Designing a minibinder against a DUF493 domain-containing protein

The target is a DUF493 domain-containing protein from unclassified Verrucomicrobiota, or possibly one domain of it: MSADHHKPLVTYPCRWDYKIIGVDAGRIRVVIAAAVAEAEHTVADSNRSPAGKYCSVALTVAVRDEEHRNRIFMALRGHKDVIMVL

The starting binder has 63 residues: MEKEIIAYIKFLVKKQGIPKRNEDMLVDGILEFMKRNGKENISYKEIKKIVEFLIKEFKKLIQ

Computed backbone of the complex, before any changes:
Amino acid sequence: MSADHHKPLVTYPCRWDYKIIGVDAGRIRVVIAAAVAEAEHTVADSNRSPAGKYCSVALTVAVRDEEHRNRIFMALRGHKDVIMVL
Amino acid sequence: MEKEIIAYIKFLVKKQGIPKRNEDMLVDGILEFMKRNGKENISYKEIKKIVEFLIKEFKKLIQ
């Protein structure tokens, strides 16, 4: 049995937090704008790694349902300027 | 070469003491990123920098 059988249901609509990792916060913000489209969202200031090479950008989105949440995740993750989405 | 890189990434992630499911998620994400961007020849030094940063940011997210 998968772990999904034992997890509580997420109640939609809700606010969902993403953390997007890349090398350029400005490029990441462009990717975010495209991925969220017209969805209500906020973007928080980026953090930088100690060596300054990598950054993270915090994104909160008002997601309508699981499909909407997953679609945003896949759009973020699939972009060449994004190393990873947490 | 790919096997050694995977083993190194797993080593770095494992020593950070995060839950196993999150270890597997991070390793898979890093490997996918490298494949998509043609960075299969990335240095071990660069791998270490990215892995350590990712774990730090992940820990902040789940606190």

The site is built around the target's strands, which offer the nonpolar side chains of Ile21, Ile83, Met84 and Leu86 along with polar Lys19, Asn47 and Ser56. A target loop carrying Arg48 and Tyr54 borders them, as do helices carrying His6 and Arg77. The binder meets this surface with its second and third helices.

All structures and binding effects described here are predicted by computation, and none comes from an experiment. Each variant is made from the template, meaning the best design so far, and is compared with it. Replacements always refer to the binder.

1. What happens when R36K exchanges one positive side chain for another in the second helix? Prediction: the variant is superior by the score and becomes the template. Binder Arg36 hydrogen-bonds to the target backbone from Arg77 to His79, whereas Lys36 rests against target Ile83. The binder also shifts: its Phe33 trades target Val82 for Tyr54 and Met84, and its Glu57 gains a hydrogen bond to target Asn47, though some third-helix packing is lost. The benefit may come from this reseating as much as from the lysine itself.

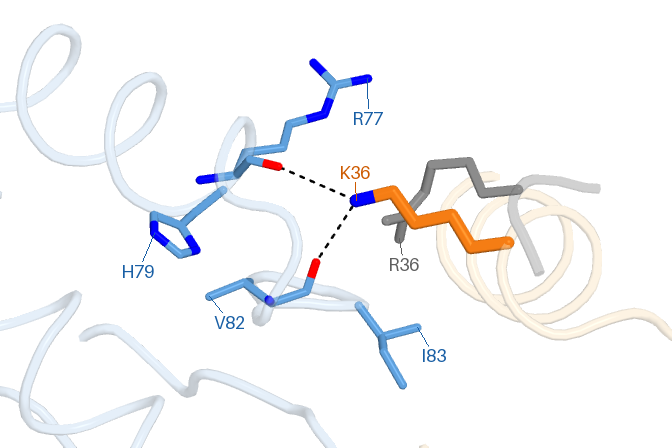
R36K near target Arg77, Val82 and Ile83, with the old binder laid onto the new pose, the old side chain gray, the new one orange and target residues blue. In every panel, a dashed line is a polar contact in that particular model; only those that persist from model to model count as bonds in the text.

2. Does the second helix benefit from an aromatic ring, as in N22Y? Prediction: this variant is inferior by the score, and the template stays. Binder Asn22 has no lasting contact with the target, while Tyr22 reaches target His5. Elsewhere, binder Phe33 leaves target Met84, although the third helix gains contacts. These mixed changes do not clearly explain the decline.

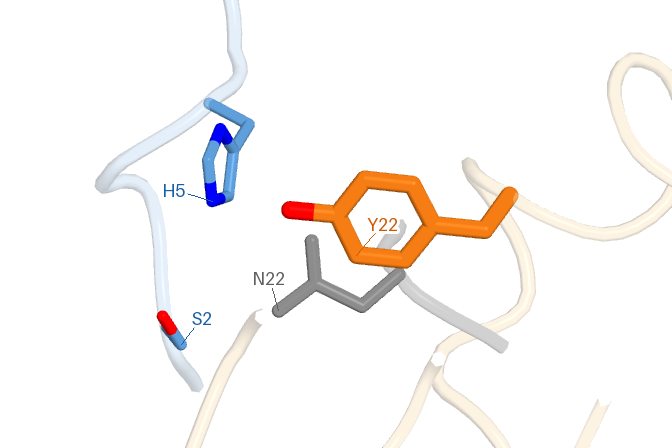
N22Y beside target Ser2 and His5.

3. What if M25Y+N37A enlarges one second-helix side chain and shrinks another? Prediction: by the score the pair is far superior, and both replacements are carried forward. Binder Met25 only grazes target Ala3, but Tyr25 lies against target His5. Binder Ala37 gives up the asparagine's hydrogen bond and packing with target Tyr54 and settles on target Ile83. A broad ring near the target's N-terminus and a methyl group by its nonpolar patch may both fit better, but their shares cannot be separated.

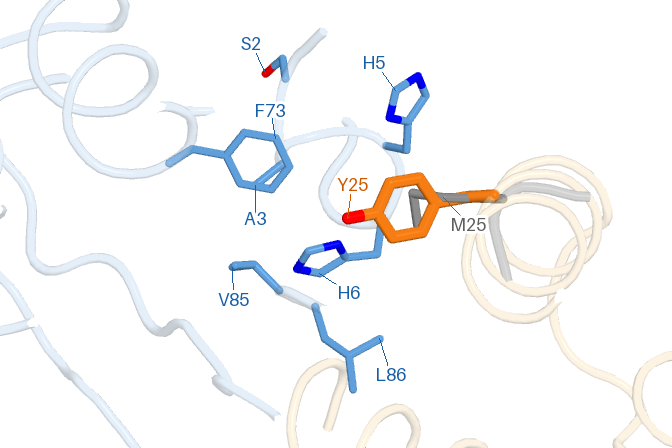
M25Y among target residues including Ala3, His5, His6 and Leu86.

4. How does Y25S+K39D+L54M fare, with changes in the second helix, the following loop and the third helix? Prediction: it is far inferior by the score and is dropped. Binder Ser25 loses the ring's contact with target His5 and merely brushes target Met1. Binder Asp39 removes a positive charge from beside target Lys53, and binder Met54 keeps the leucine's partners, target Ile21 and Met84. Lost packing, also seen at binder Ala37, Glu57 and Phe58, plausibly outweighs any relief of repulsion.

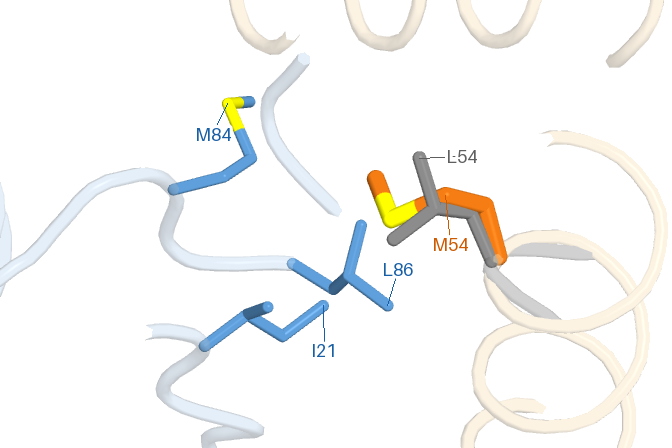
L54M with target Ile21, Met84 and Leu86.

5. Can the second helix give up a ring while the third gains one, in F33I+L61Y? Prediction: the result is far inferior by the score, so neither is kept. In the template, binder Phe33 nestles among target Ile21, Tyr54, Ile83 and Met84, and binder Leu61 covers target Asp17, Tyr18, Lys19 and Leu86. The variant cannot be placed reliably on the target, so its contacts are unknown. Isoleucine may underfill the first site, or tyrosine may crowd the second.

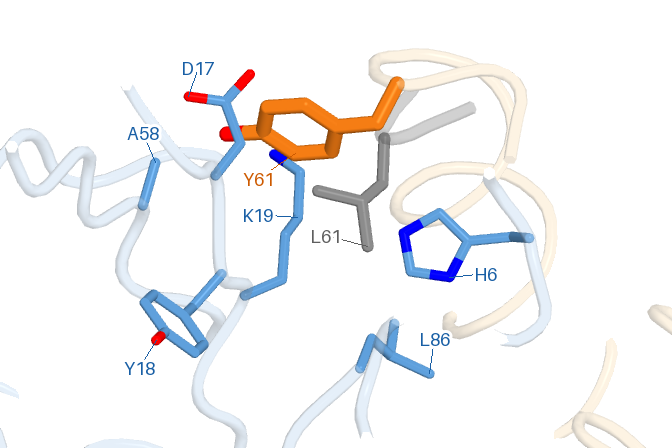
L61Y near target Asp17, Tyr18, Lys19 and Leu86, with the variant laid onto the earlier design's pose.

6. What does N22Y do now that the template carries Tyr25 and Ala37? Prediction: the variant is about level by the score and is not adopted. Binder Asn22 already touches target His6 here, and Tyr22 adds target His5. Meanwhile the salt bridge from binder Glu32 to target Arg77 disappears, so gains and losses may cancel. Comparison with variant 2 suggests that a replacement's effect depends on its surroundings.

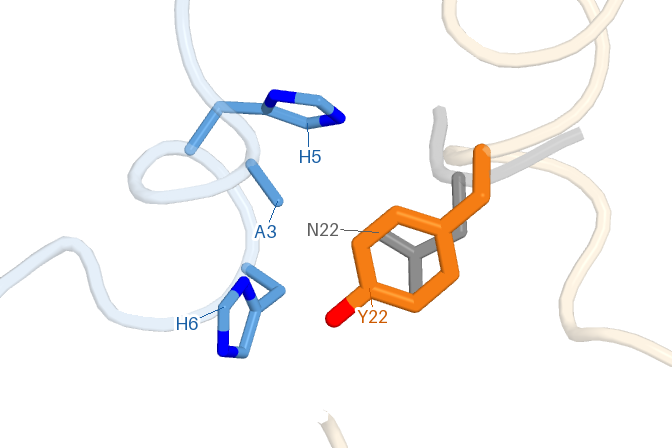
N22Y with target Ala3, His5 and His6.

7. What follows from A37S+K39F+E57L, which adds a hydroxyl and makes two charged positions nonpolar? Prediction: the score rates it far inferior, and the template stands. In the third helix, binder Glu57 forms a salt bridge with target Lys19 and hydrogen bonds with target Ser46, Asn47 and Ser56. Leucine still packs there, but its side chain can make none of those bonds. Binder Ser37 loosens the contact with target Ile83, while binder Phe39 finds target Tyr54. The lost polar network is a likely cause, though this variant does not isolate it.

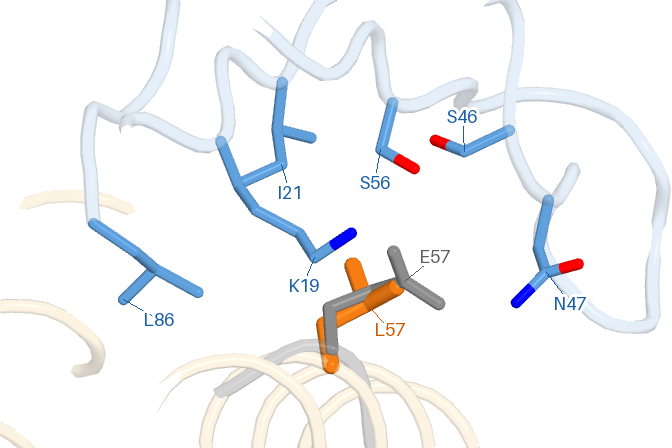
E57L facing target Lys19, Ile21, Ser46, Asn47 and Ser56.

8. How does the interface respond to the larger side chains of L26F+F58Y+L61R? Prediction: far inferior by the score, the variant is set aside. Binder Phe26 presses on target Met84 and Leu86, which leucine only skims, and binder Tyr58 exchanges target His6 for Met1. Binder Arg61 hydrogen-bonds to the backbone of target Asp17 and Leu86 but no longer covers Tyr18 and Lys19. The binder shifts, and its Phe33 leaves target Ile21 and Met84, suggesting that the added bulk displaces useful packing.

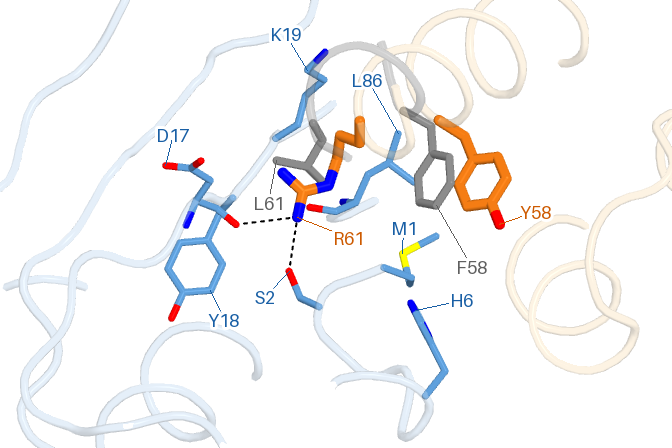
L61R and F58Y near target Met1, His6, Asp17, Lys19 and Leu86.

9. Can a small amide stand in for a third-helix ring, as in F53N? Prediction: this replacement is far inferior by the score and is discarded. Binder Phe53 lies along target Asn47, Arg48, Ser49, Pro50 and Cys55. Asn53 holds no stable contact, and the binder takes up a different pose. The ring's broad surface probably helps to position the binder against this loop.

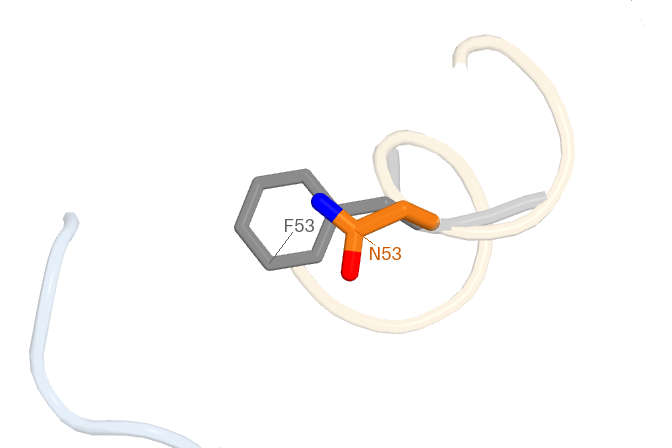
F53N, with the old binder laid onto the new pose and no target residue close enough to draw.

10. What comes of shortening a side chain in each contacting helix with K36N+I50A? Prediction: by the score the variant is far inferior, leaving the template unchanged. In this template binder Lys36 hydrogen-bonds to the backbone of target Arg77 and Val82, whereas the shorter Asn36 bonds to that of target Ile83. Binder Ala50 loses the isoleucine's contact with target Tyr54. Lost reach at either position could account for the drop.

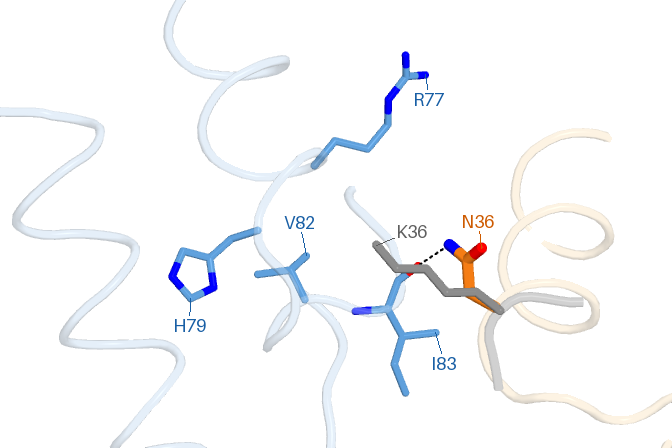
K36N beside target Arg77, His79, Val82 and Ile83.

11. What does reversing a third-helix charge with E57K do? Prediction: it is far inferior by the score, and glutamate stays. Binder Lys57 still touches target Ser56, but the salt bridge to target Lys19 and the hydrogen bonds to target Ser46, Asn47 and Ser56 are gone. Lysine cannot accept hydrogen bonds as a carboxylate does, and its charge would repel another lysine. This single replacement supports the reading of variant 7.

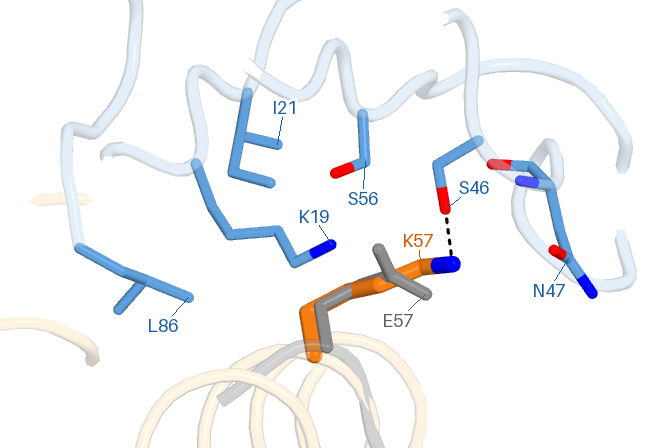
E57K with target Lys19, Ser46, Asn47 and Ser56.

12. What if the tyrosine returns alongside two third-helix changes, in N22Y+K56N+K60E? Prediction: the combination is superior by the score, and all three enter the template. Binder Lys60 lies against target Lys19, a like charge, whereas Glu60 forms a salt bridge with it and a hydrogen bond to target Asn47. Binder Tyr22 keeps the contact with target His6, and binder Asn56, like the lysine before it, hardly meets target Asn47. Since N22Y alone changes little in variant 6, the new charge pair is the likeliest explanation, but K56N may contribute.

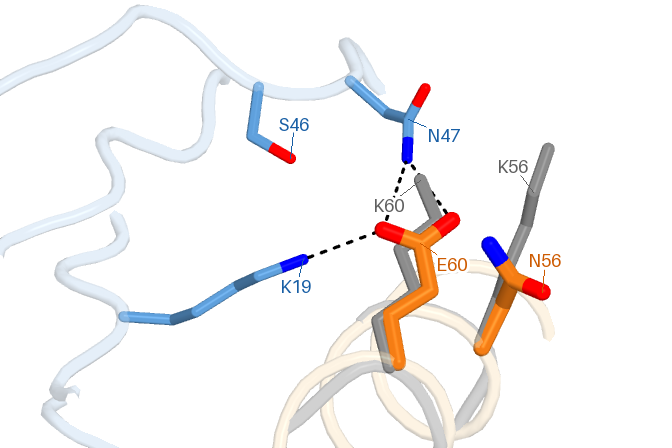
K60E and K56N near target Lys19, Ser46 and Asn47.

13. Does adding a hydroxyl to the first helix with F11Y matter? Prediction: the score is essentially unchanged, and phenylalanine remains. Neither ring holds a contact with the target, which probably explains the indifference. Binder Tyr25 loses touch with target Ser2 at no evident cost.

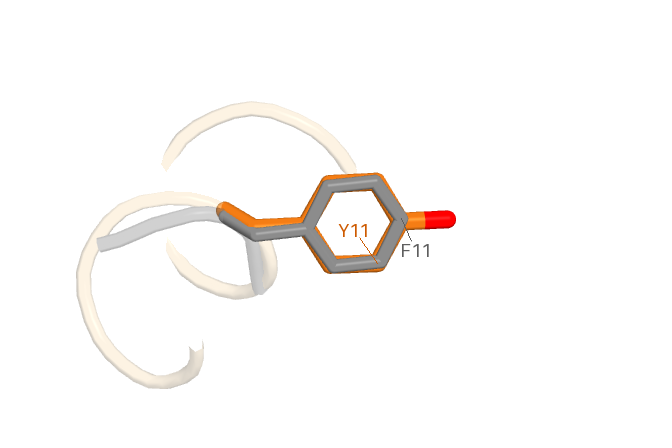
F11Y, with no target residue near enough to show.

14. How do the third-helix replacements K48L+I50V compare? Prediction: they roughly tie with the template by the score and are not retained. Binder position 48 stays off the target with either side chain, and binder Val50 preserves the isoleucine's packing against target Tyr54. A smaller branched side chain thus seems sufficient for a contact that alanine loses in variant 10.

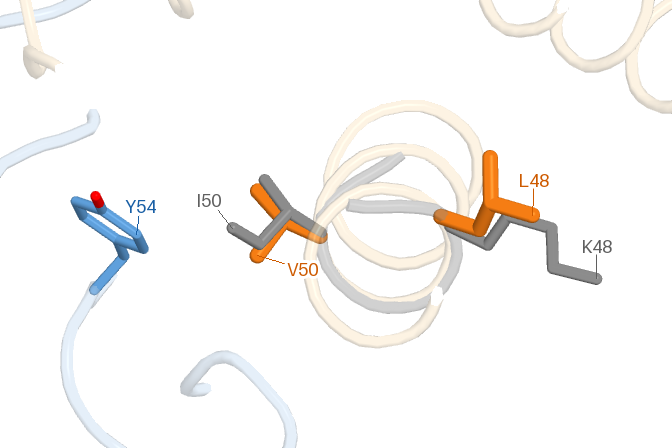
I50V and K48L with target Tyr54.

15. What about Q16E+N41G, a new charge in the first helix and a glycine in a loop? Prediction: the variant is comparable by the score, so the template is kept. Neither binder position engages the target before or after, and the added charge and flexibility appear to leave the interface alone.

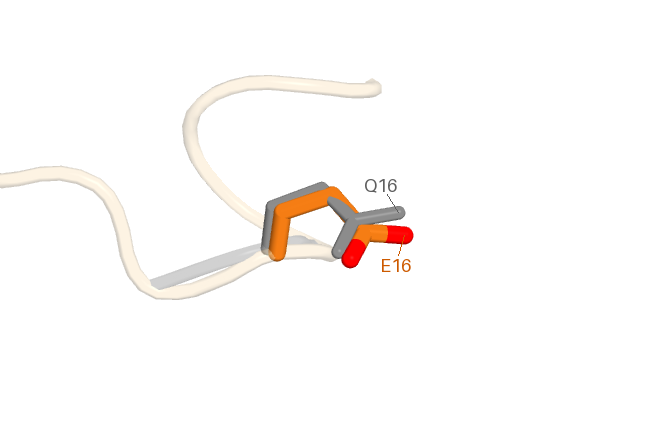
Q16E, with no target residue within drawing range.

16. How does the target receive a hydroxyl on a third-helix ring, in F53Y? Prediction: by the score the two designs are about even, and the template keeps Phe53. Binder Tyr53 retains the packing along target Asn47, Arg48 and Ser49, adds Pro50, and hydrogen-bonds to the backbone of target Asn47 and Ser56. Together with variant 9, this suggests that the ring is what matters. The new bonds may only repay the cost of taking polar groups out of water.

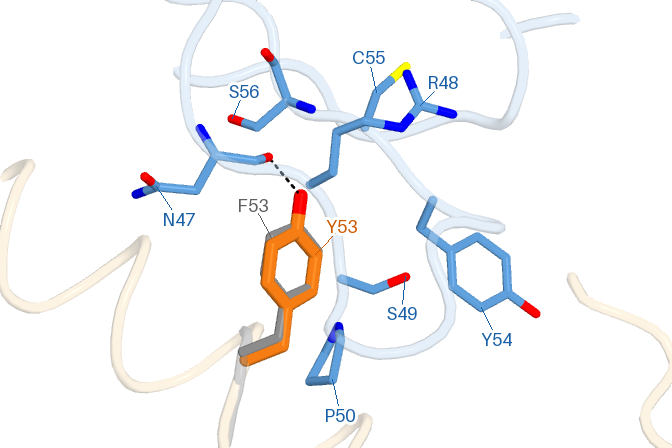
F53Y alongside target Asn47, Arg48, Ser49, Pro50 and Ser56.

17. What results from I9V+K39L+V51A, which trims two helical side chains and removes a loop charge? Prediction: there is no appreciable difference by the score, and none is adopted. Binder positions 9 and 51 remain out of contact with the target. Binder Leu39 just reaches target Tyr54, where lysine has no steady partner, and so light a touch apparently adds little.

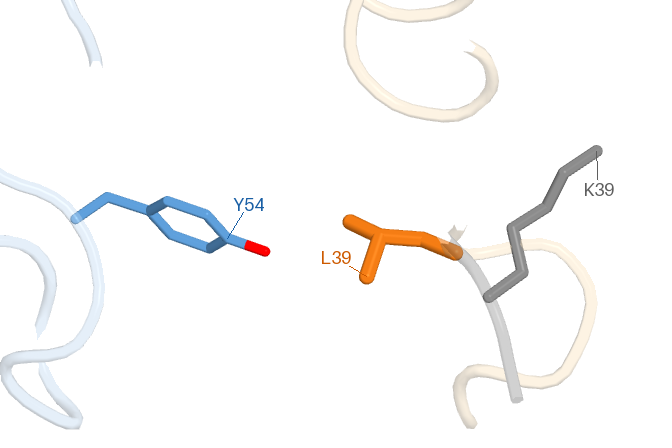
K39L near target Tyr54.

The best design overall is variant 12, which carries N22Y+M25Y+R36K+N37A+K56N+K60E relative to the start. It is far superior to the starting binder by the score, and its interface is predicted with confidence.

Its sequence is: MEKEIIAYIKFLVKKQGIPKRYEDYLVDGILEFMKKAGKENISYKEIKKIVEFLINEFKELIQ

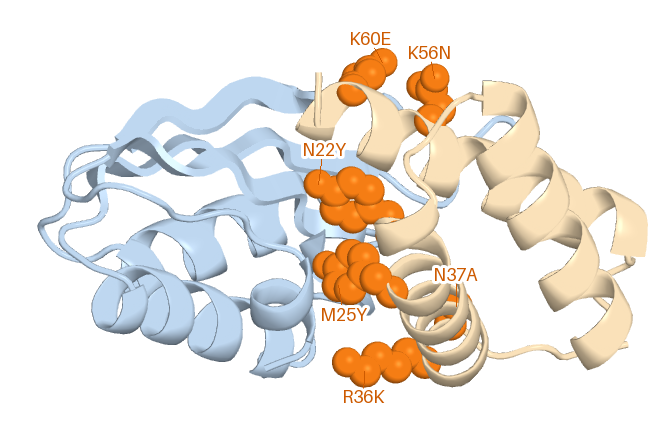
The whole final complex, with the target pale blue, the binder pale orange and side chains that differ from the start as orange spheres.

The predictions favor a nonpolar center, with binder Phe33 and Leu54 over target Ile21 and Met84, and binder Phe58 and Leu61 on target Leu86. Along the target's loop they favor an aromatic ring at binder position 53 and isoleucine or valine at 50. In the binder's second helix they favor lysine at 36 and the pairing of Tyr25, against the target's N-terminus, with a small Ala37.

Around target Lys19, modelled binding benefits from negative charge. Binder Glu57 is the best-supported case, while Glu60 has support only as part of a combination. The predictions argue against lysine at binder position 57 or a small polar residue at 53. Less specifically, they disfavor combinations that strip the carboxylate from 57, shrink the side chains at 25, 33, 36 and 50 enough to lose contacts, or enlarge 26, 58 and 61 together. The replacements tried away from the interface make little predicted difference.